Engineering a nanobody against ribosomal silencing factor RsfS

The target is RsfS from Bacteroidota, with the sequence: MLESISATTRQRQHKSTRLHKNSKIITSIIRAIQEKKGQRIVSLDLRKIPEAIADFFIICEADNSIQIKAIAEHVEEYVKQQVGESPYRQEGYTALKWVLLDYVNVVVHIFYPETRQFYKLEEMWSDAEQTEFPDA

The starting nanobody, numbered sequentially along its chain, is: QVQLQESGGGLVQAGGSLRLSCAASGSVFSIPTAGWYRQAPGKQREFVAISLARFIYTAGSVKGRFTISRDNAKNTVYLQMNSLEPEDTAVYYCNVDLDDTEYWGQGTQVTVSA

Here is the predicted structure of the unmutated complex.
Amino acid sequence: MLESISATTRQRQHKSTRLHKNSKIITSIIRAIQEKKGQRIVSLDLRKIPEAIADFFIICEADNSIQIKAIAEHVEEYVKQQVGESPYRQEGYTALKWVLLDYVNVVVHIFYPETRQFYKLEEMWSDAEQTEFPDA
Amino acid sequence: QVQLQESGGGLVQAGGSLRLSCAASGSVFSIPTAGWYRQAPGKQREFVAISLARFIYTAGSVKGRFTISRDNAKNTVYLQMNSLEPEDTAVYYCNVDLDDTEYWGQGTQVTVSA
Repeated sequence: MLESISATTRQRQHKSTRLHKNSKIITSIIRAIQEKKGQRIVSLDLRKIPEAIADFFIICEADNSIQIKAIAEHVEEYVKQQVGESPYRQEGYTALKWVLLDYVNVVVHIFYPETRQFYKLEEMWSDAEQTEFPDA
Repeated sequence: QVQLQESGGGLVQAGGSLRLSCAASGSVFSIPTAGWYRQAPGKQREFVAISLARFIYTAGSVKGRFTISRDNAKNTVYLQMNSLEPEDTAVYYCNVDLDDTEYWGQGTQVTVSA
């Protein structure tokens, strides 16, 4: 297969099962990030954006690779405990500058701060409703 | 050890198209993450497009005009650039992230004349 991984791969089932702001998977992700001291935690509500391939992005940062890995692993463990879900795909565990946990309807992004500033995902999705969560 | 070689740049008139290639050689088994970046004179390097997992992220300034793709059999990443504008003039770099090491190409110049 010659084709790159396409961002337009849509989850057609999302129309009837869209996540809500207070869905347990989302609150579990936020809680897990807070427990491992993730910083500048925001969610982007993508549900009203037709081009979006997920319902929510959850974005945070941490000061070093050890903490980034700790956050990512705790999110995986806690979400599995709370809702029985594992990521469809994960990336970035080797470099630990940008870890992505893809739960299909919600995608978690854990950044090193300079990497977050470089990519500016919040600006790319500036039409999304953004919610900030307190650092723990 | 991985080496990246960009090619396909050059001079093109506004409205034209170019396809940039970035061939990876050396100890390359697969390329999980690849991206294109650019830097115009006097400006900071900026993100253009990245292929990461099932996601392709494209900078807003080139969305709809530029498309990243790749050929895993050839270990090559492409950037198809359509509807080029003078503001797209820059040195374009490819980047791959492999085994916690970032590899960068040497860059290829793209110049878009009015």

All structures and effects described here are computed predictions, not measurements, and real binding may differ.

Predicted affinity after R54A+D100P stands far below that of the parent sequence, the best design so far. In the parent, Arg54 of the binder's CDR2 forms a salt bridge with Asp102 on a target strand and a hydrogen bond to the backbone of target Val104, while Asp100 of CDR3 rests against target Thr94. Alanine can make neither polar bond, and proline restricts the loop backbone. The candidate cannot be placed reliably on the target, and either change could be responsible.

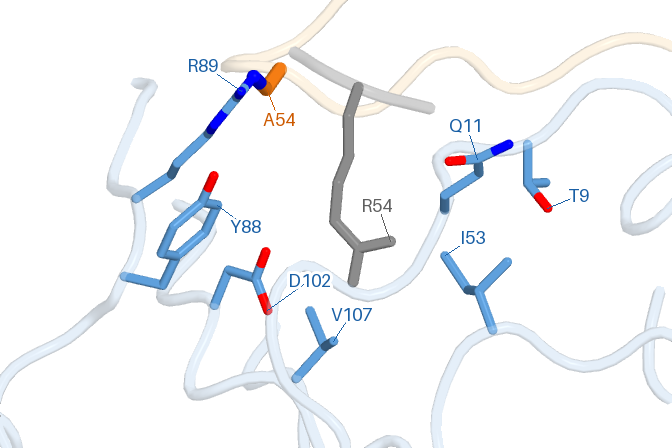
R54A is shown with target residues including Ile53, Asp102 and Val107, with the old side chain in gray, the new one in orange and the target's residues in blue. Throughout, dashed lines are the polar contacts of just the one model drawn; the text goes by what most predictions agree on, which may be fewer bonds.

The complex formed by the target and the binder bearing I56L+E102F is likely about as tight as with the parent sequence. Binder position 56, in CDR2, has no consistent contact before or after. In CDR3, Phe102 reaches target Thr115, Phe118 and Tyr119, which the glutamate did not. The binder shifts, gaining contacts through its Thr33 and Ile50 but losing others, including the hydrogen bond from its framework Tyr37 to target Tyr119. Gains and losses may cancel, and the parent is kept.

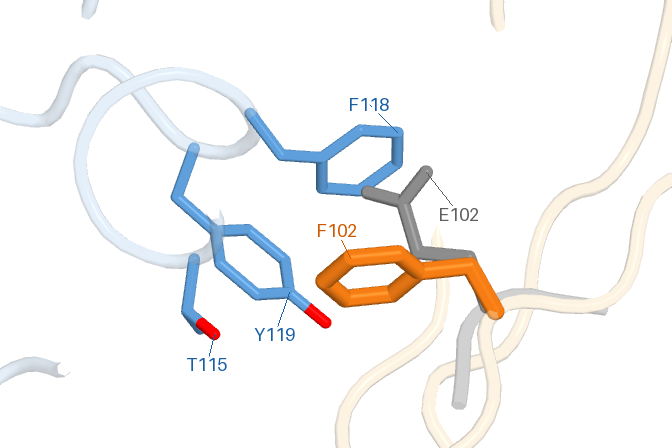
E102F is shown beside target Thr115, Phe118 and Tyr119, with the old binder superimposed on the new pose.

Relative to the parent sequence, R54L makes the predicted interaction with the target much weaker. This change tests the binder's arginine alone, and the model no longer finds a convincing arrangement for the complex. Leucine offers hydrocarbon bulk but has no charge to pair with target Asp102 and no side-chain donor for the Val104 backbone. The site appears to need the polar end of the arginine.

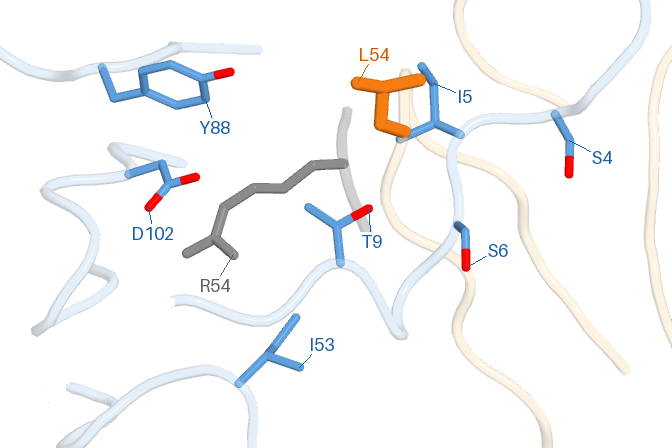
R54L is superimposed on the earlier pose, near target Ile53, Tyr88 and Asp102.

Under F55H+D97N, binding to the target is expected to be worse. The binder's Phe55, in CDR2, lies against target Ile53, Leu100, Asp102 and Val107, a mostly hydrophobic patch, whereas its Asp97, in CDR3, only grazes target Ala95. The candidate's position on the target is uncertain. The smaller, more polar histidine ring probably suits the patch less well, although an effect of Asn97 cannot be excluded.

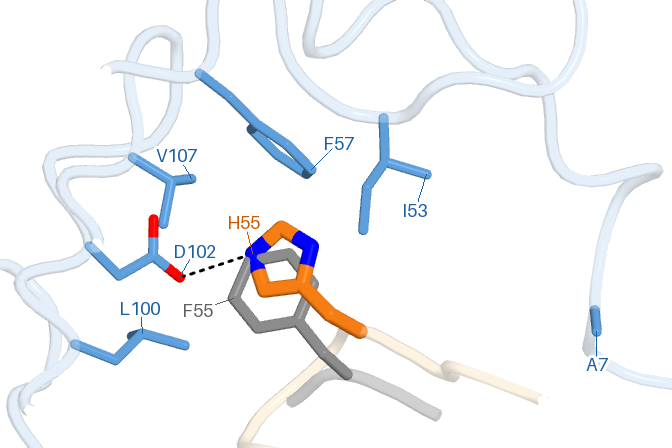
F55H is shown among target Ile53, Phe57, Leu100, Asp102 and Val107.

Computed affinity after R54I+I56M+Y57I falls far below that of the parent sequence. Besides removing the arginine, this candidate takes away the binder's Tyr57, a CDR2 ring that contacts target Phe57, Trp98 and Met124. Binder position 56 had no lasting contact to lose. No dependable complex emerges. Given the result with R54L, losing the arginine could be enough, so little can be concluded about the accompanying changes.

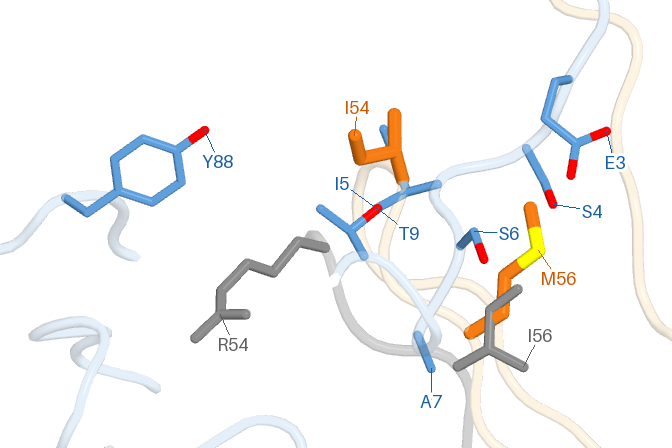
R54I and I56M are superimposed on the earlier pose, with target Glu3 to Ala7, Thr9 and Tyr88 drawn.

With A53G+Y57F, the complex is likely tighter than with the parent sequence. The binder's Phe57 keeps the tyrosine's contacts with target Phe57, Trp98 and Met124 and adds Leu121, in a target helix. Nearby in CDR2, Gly53 only brushes target Arg89 and Glu91, against which the alanine sat firmly. Removing the hydroxyl may let the ring settle among nonpolar neighbors, and glycine may allow the loop a more comfortable shape, but the two effects cannot be separated. This candidate becomes the parent sequence.

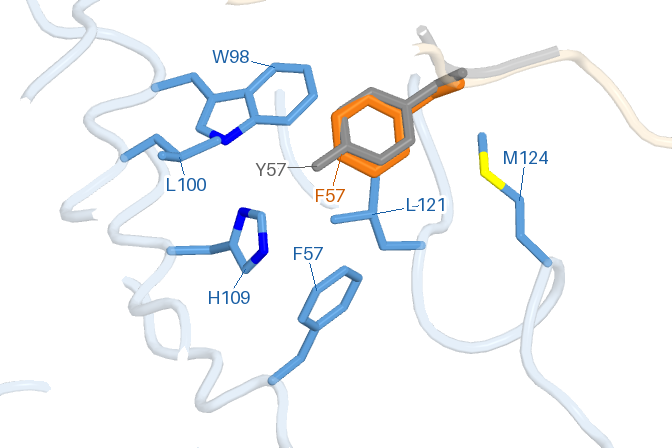
Y57F is shown with target Phe57, Trp98, Leu100, His109, Leu121 and Met124.

Compared with the new parent, F57Q weakens the modelled interaction. The binder's Gln57 forms a hydrogen bond to the backbone of target Tyr119 and still meets Leu121 and Met124, but it loses the target's Phe57 and Trp98 rings. The binder also shifts, so that its Phe55 trades target Asp102 and Val107 for Trp98 and His109. A new hydrogen bond apparently does not repay the loss of aromatic packing, and the phenylalanine stays.

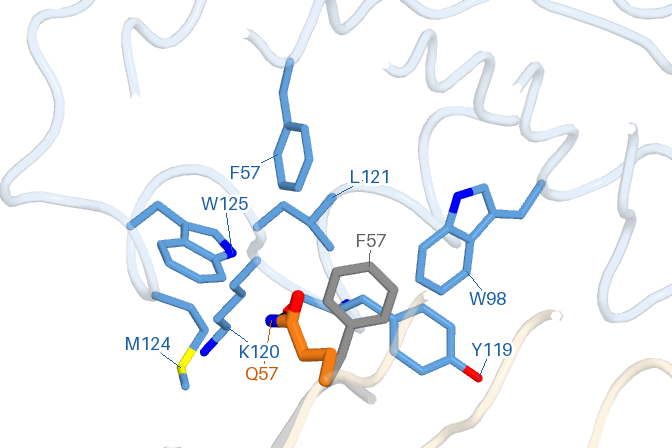
F57Q is shown with target residues including Phe57, Trp98, Tyr119, Leu121 and Met124.

Under L52Y, predicted binding to the target is better. The binder's Leu52, in CDR2, lies against Glu91, Trp98 and Leu100 on the target's strands. Tyrosine preserves these contacts and adds hydrogen bonds to the backbone of target Gly92 and Trp98. Elsewhere, binder Phe57 gains contact with target Leu100, and framework Lys63 forms a salt bridge with target Glu51. Tyrosine probably suits this site because it covers nonpolar surface while reaching backbone groups that leucine cannot bond to. L52Y is carried into the parent sequence.

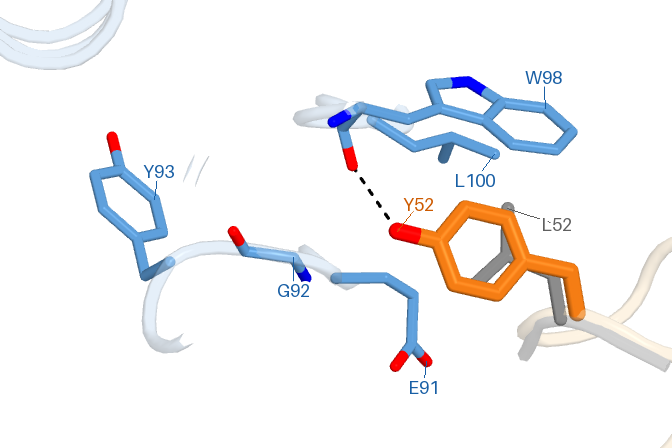
L52Y is shown with target Glu91, Gly92, Tyr93, Trp98 and Leu100.

Affinity after Y52N+R54K is predicted to lie far below that of the parent sequence, and the binder has no well-defined placement. Asparagine is probably too short to reproduce the tyrosine's packing and backbone bonds. Lysine keeps the positive charge but lacks the branched guanidinium group of binder Arg54, which in this parent bonds to the backbone of target Ile53 and Val104 as well as pairing with Asp102. Because both positions change, whether lysine alone would serve remains open.

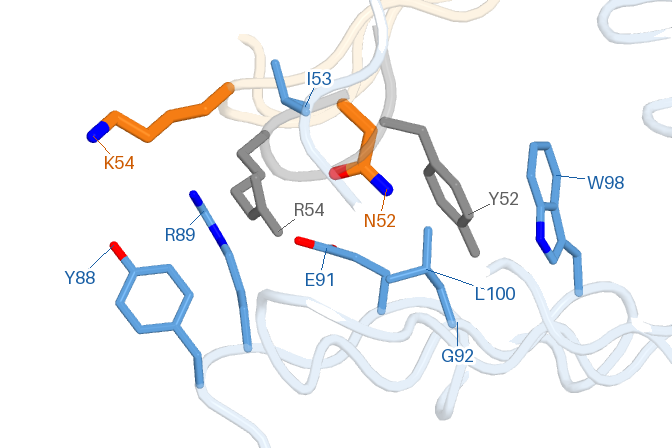
Y52N and R54K are superimposed on the earlier pose, with target Ile53, Glu91, Gly92, Trp98 and Leu100 among the residues drawn.

The complex with the binder bearing Y52F is likely looser than with the parent sequence. The phenylalanine still lies against target Glu91, Trp98 and Leu100 and also contacts Gly92, but the hydrogen bonds to the Gly92 and Trp98 backbone disappear. Since the side chains differ only by a hydroxyl, this comparison suggests that those bonds account for a meaningful part of the tyrosine's advantage.

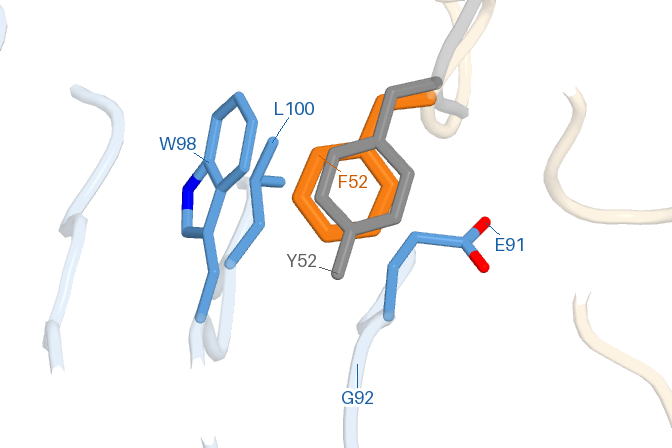
Y52F is shown with target Glu91, Gly92, Trp98 and Leu100.

Relative to the parent sequence, F55G makes the computed interaction much weaker. The binder's Phe55 covers target Ile53, Phe57, Leu100, Asp102 and Val107 in the parent, and without its side chain the model cannot settle on a binding position. Glycine would leave this patch uncovered and may also loosen CDR2. As a lone change, it points to Phe55 as an anchor of the interface.

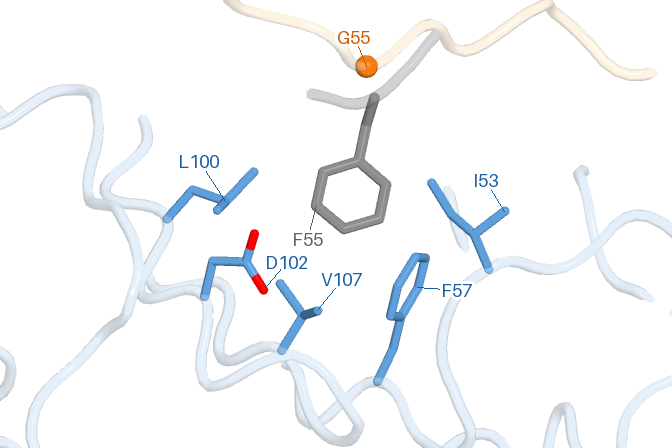
F55G is superimposed on the earlier pose beside target Ile53, Phe57, Leu100, Asp102 and Val107.

Under F55L, binding is expected to be worse than with the parent sequence. Leucine retains the contacts with target Ile53, Phe57, Leu100 and Val107 but no longer reaches Asp102, and the binder's Phe57 loses touch with target Leu100. The penalty is milder than with glycine. Hydrophobic bulk thus seems to do part of the job, while the broad, flat ring fills the site more completely.

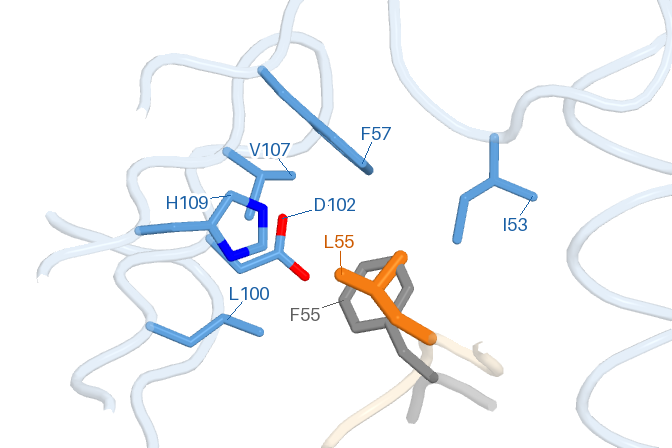
F55L is shown with target Ile53, Phe57, Leu100, Asp102, Val107 and His109.

Modelled affinity after Y52F+R54E+F55L stands far below that of the parent sequence, and no trustworthy structure of the complex results. Y52F and F55L are each unfavorable alone. R54E additionally puts a negative charge where the binder's arginine paired with target Asp102. Repulsion between the carboxylates plausibly compounds the other losses, though its share is unknown.

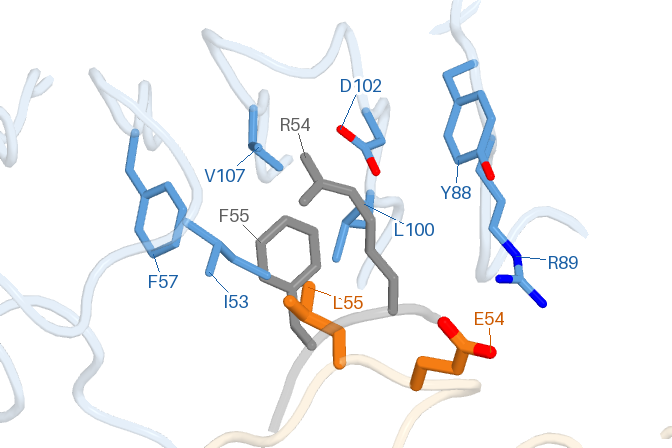
R54E and F55L are superimposed on the earlier pose, with target Ile53, Phe57, Leu100, Asp102 and Val107 among the residues drawn.

The binder bearing Y52W+F55Y likely forms a much looser complex than the parent sequence does. Both positions remain aromatic, yet the binder's placement becomes doubtful. Tryptophan is bulkier and lacks the hydroxyl that appears to engage the backbone of target Gly92 and Trp98, while tyrosine at binder position 55 would bring a hydroxyl to the patch around target Leu100 and Val107. Either could be at fault, so aromatic residues should not be assumed interchangeable here.

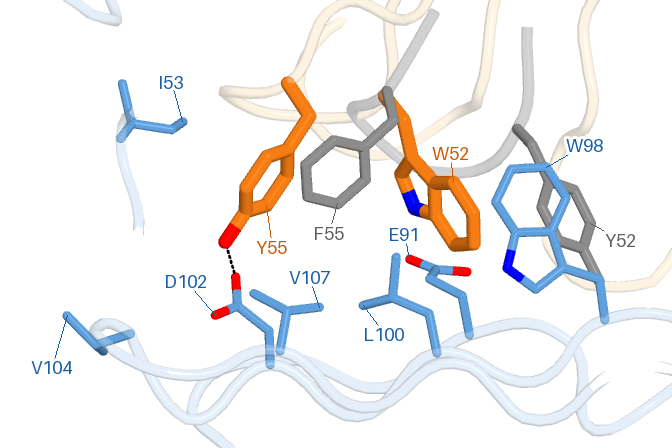
Y52W and F55Y are shown with target residues including Glu91, Trp98, Leu100, Asp102 and Val107.

Relative to the parent sequence, I56L+T58Y+D97E makes the predicted interaction stronger. In CDR2, Leu56 gains a faint contact with target Met124, and Tyr58 skims that residue just as the threonine did. Position 97 in CDR3 has no persistent contact before or after, and the salt bridge between binder Lys63 and target Glu51 is lost. These contacts do not explain the gain, and no single change can be credited. All three pass into the parent sequence.

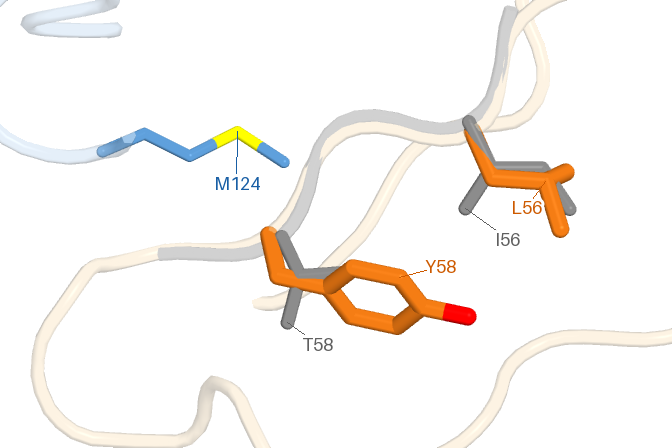
I56L and T58Y are shown near target Met124, with the old binder superimposed on the new pose.

Under I50M+F55K+L56W, binding to the target is predicted to be far worse. In the parent, the binder's Ile50, in CDR2, sits against target Trp98 and Tyr119, Phe55 occupies its hydrophobic patch, and Leu56 just reaches target Met124. The candidate yields no credible binding arrangement. A charged lysine in place of the Phe55 ring is a likely cause, consistent with the other replacements there, but the methionine and the bulky tryptophan may contribute. The parent is retained.

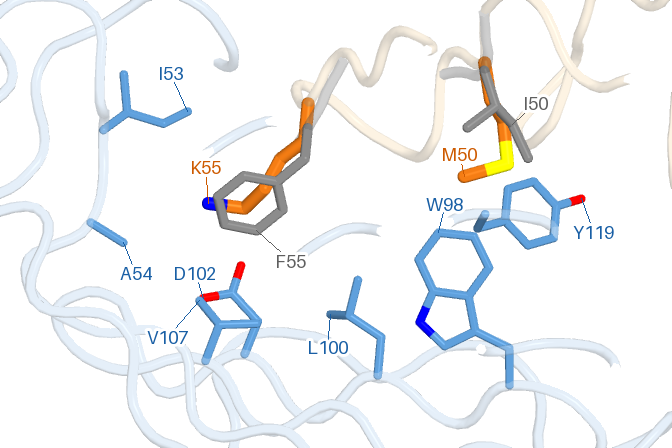
I50M and F55K are superimposed on the earlier pose, with target Ile53, Trp98, Leu100, Val107 and Tyr119 among the residues drawn.

The best design overall carries L52Y+A53G+I56L+Y57F+T58Y+D97E. It has a confidently modelled interface and is predicted to bind far better than the starting nanobody. Its sequence is: QVQLQESGGGLVQAGGSLRLSCAASGSVFSIPTAGWYRQAPGKQREFVAISYGRFLFYAGSVKGRFTISRDNAKNTVYLQMNSLEPEDTAVYYCNVELDDTEYWGQGTQVTVSA

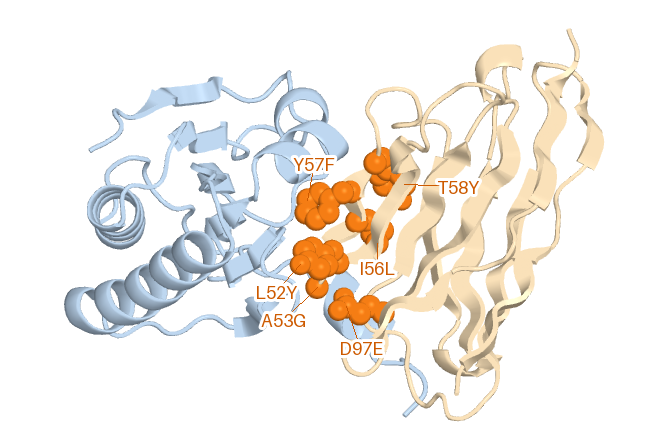
The whole final complex is shown with the target in pale blue, the binder in pale orange and the side chains that differ from the start as orange spheres.

For this target, the predictions favor an interface carried mainly by the binder's CDR2. Position 52 suits tyrosine, which lies against target Glu91, Trp98 and Leu100 and bonds to the backbone of Gly92 and Trp98. Position 54 suits arginine, which pairs with target Asp102 and bonds to the backbone of Ile53 and Val104. Phenylalanine is favored at position 55, over target Ile53, Phe57, Leu100 and Val107, and at position 57, against target Phe57, Trp98, Leu121 and Met124. Around this core, binder Tyr37, Phe47 and Ile50 cover the helical Phe118 and Tyr119 of the target, binder Lys63 meets target Met124, and binder Asp100 bonds to target Thr94, although none of these is tested alone.

The predictions argue against replacing the binder's Arg54, removing the hydroxyl of its Tyr52, shrinking its Phe55, or exchanging the ring at position 55 or 57 for a polar side chain. They favor hydrogen bonds that add to hydrophobic packing, as with Tyr52, over those that come at its expense, as with Gln57.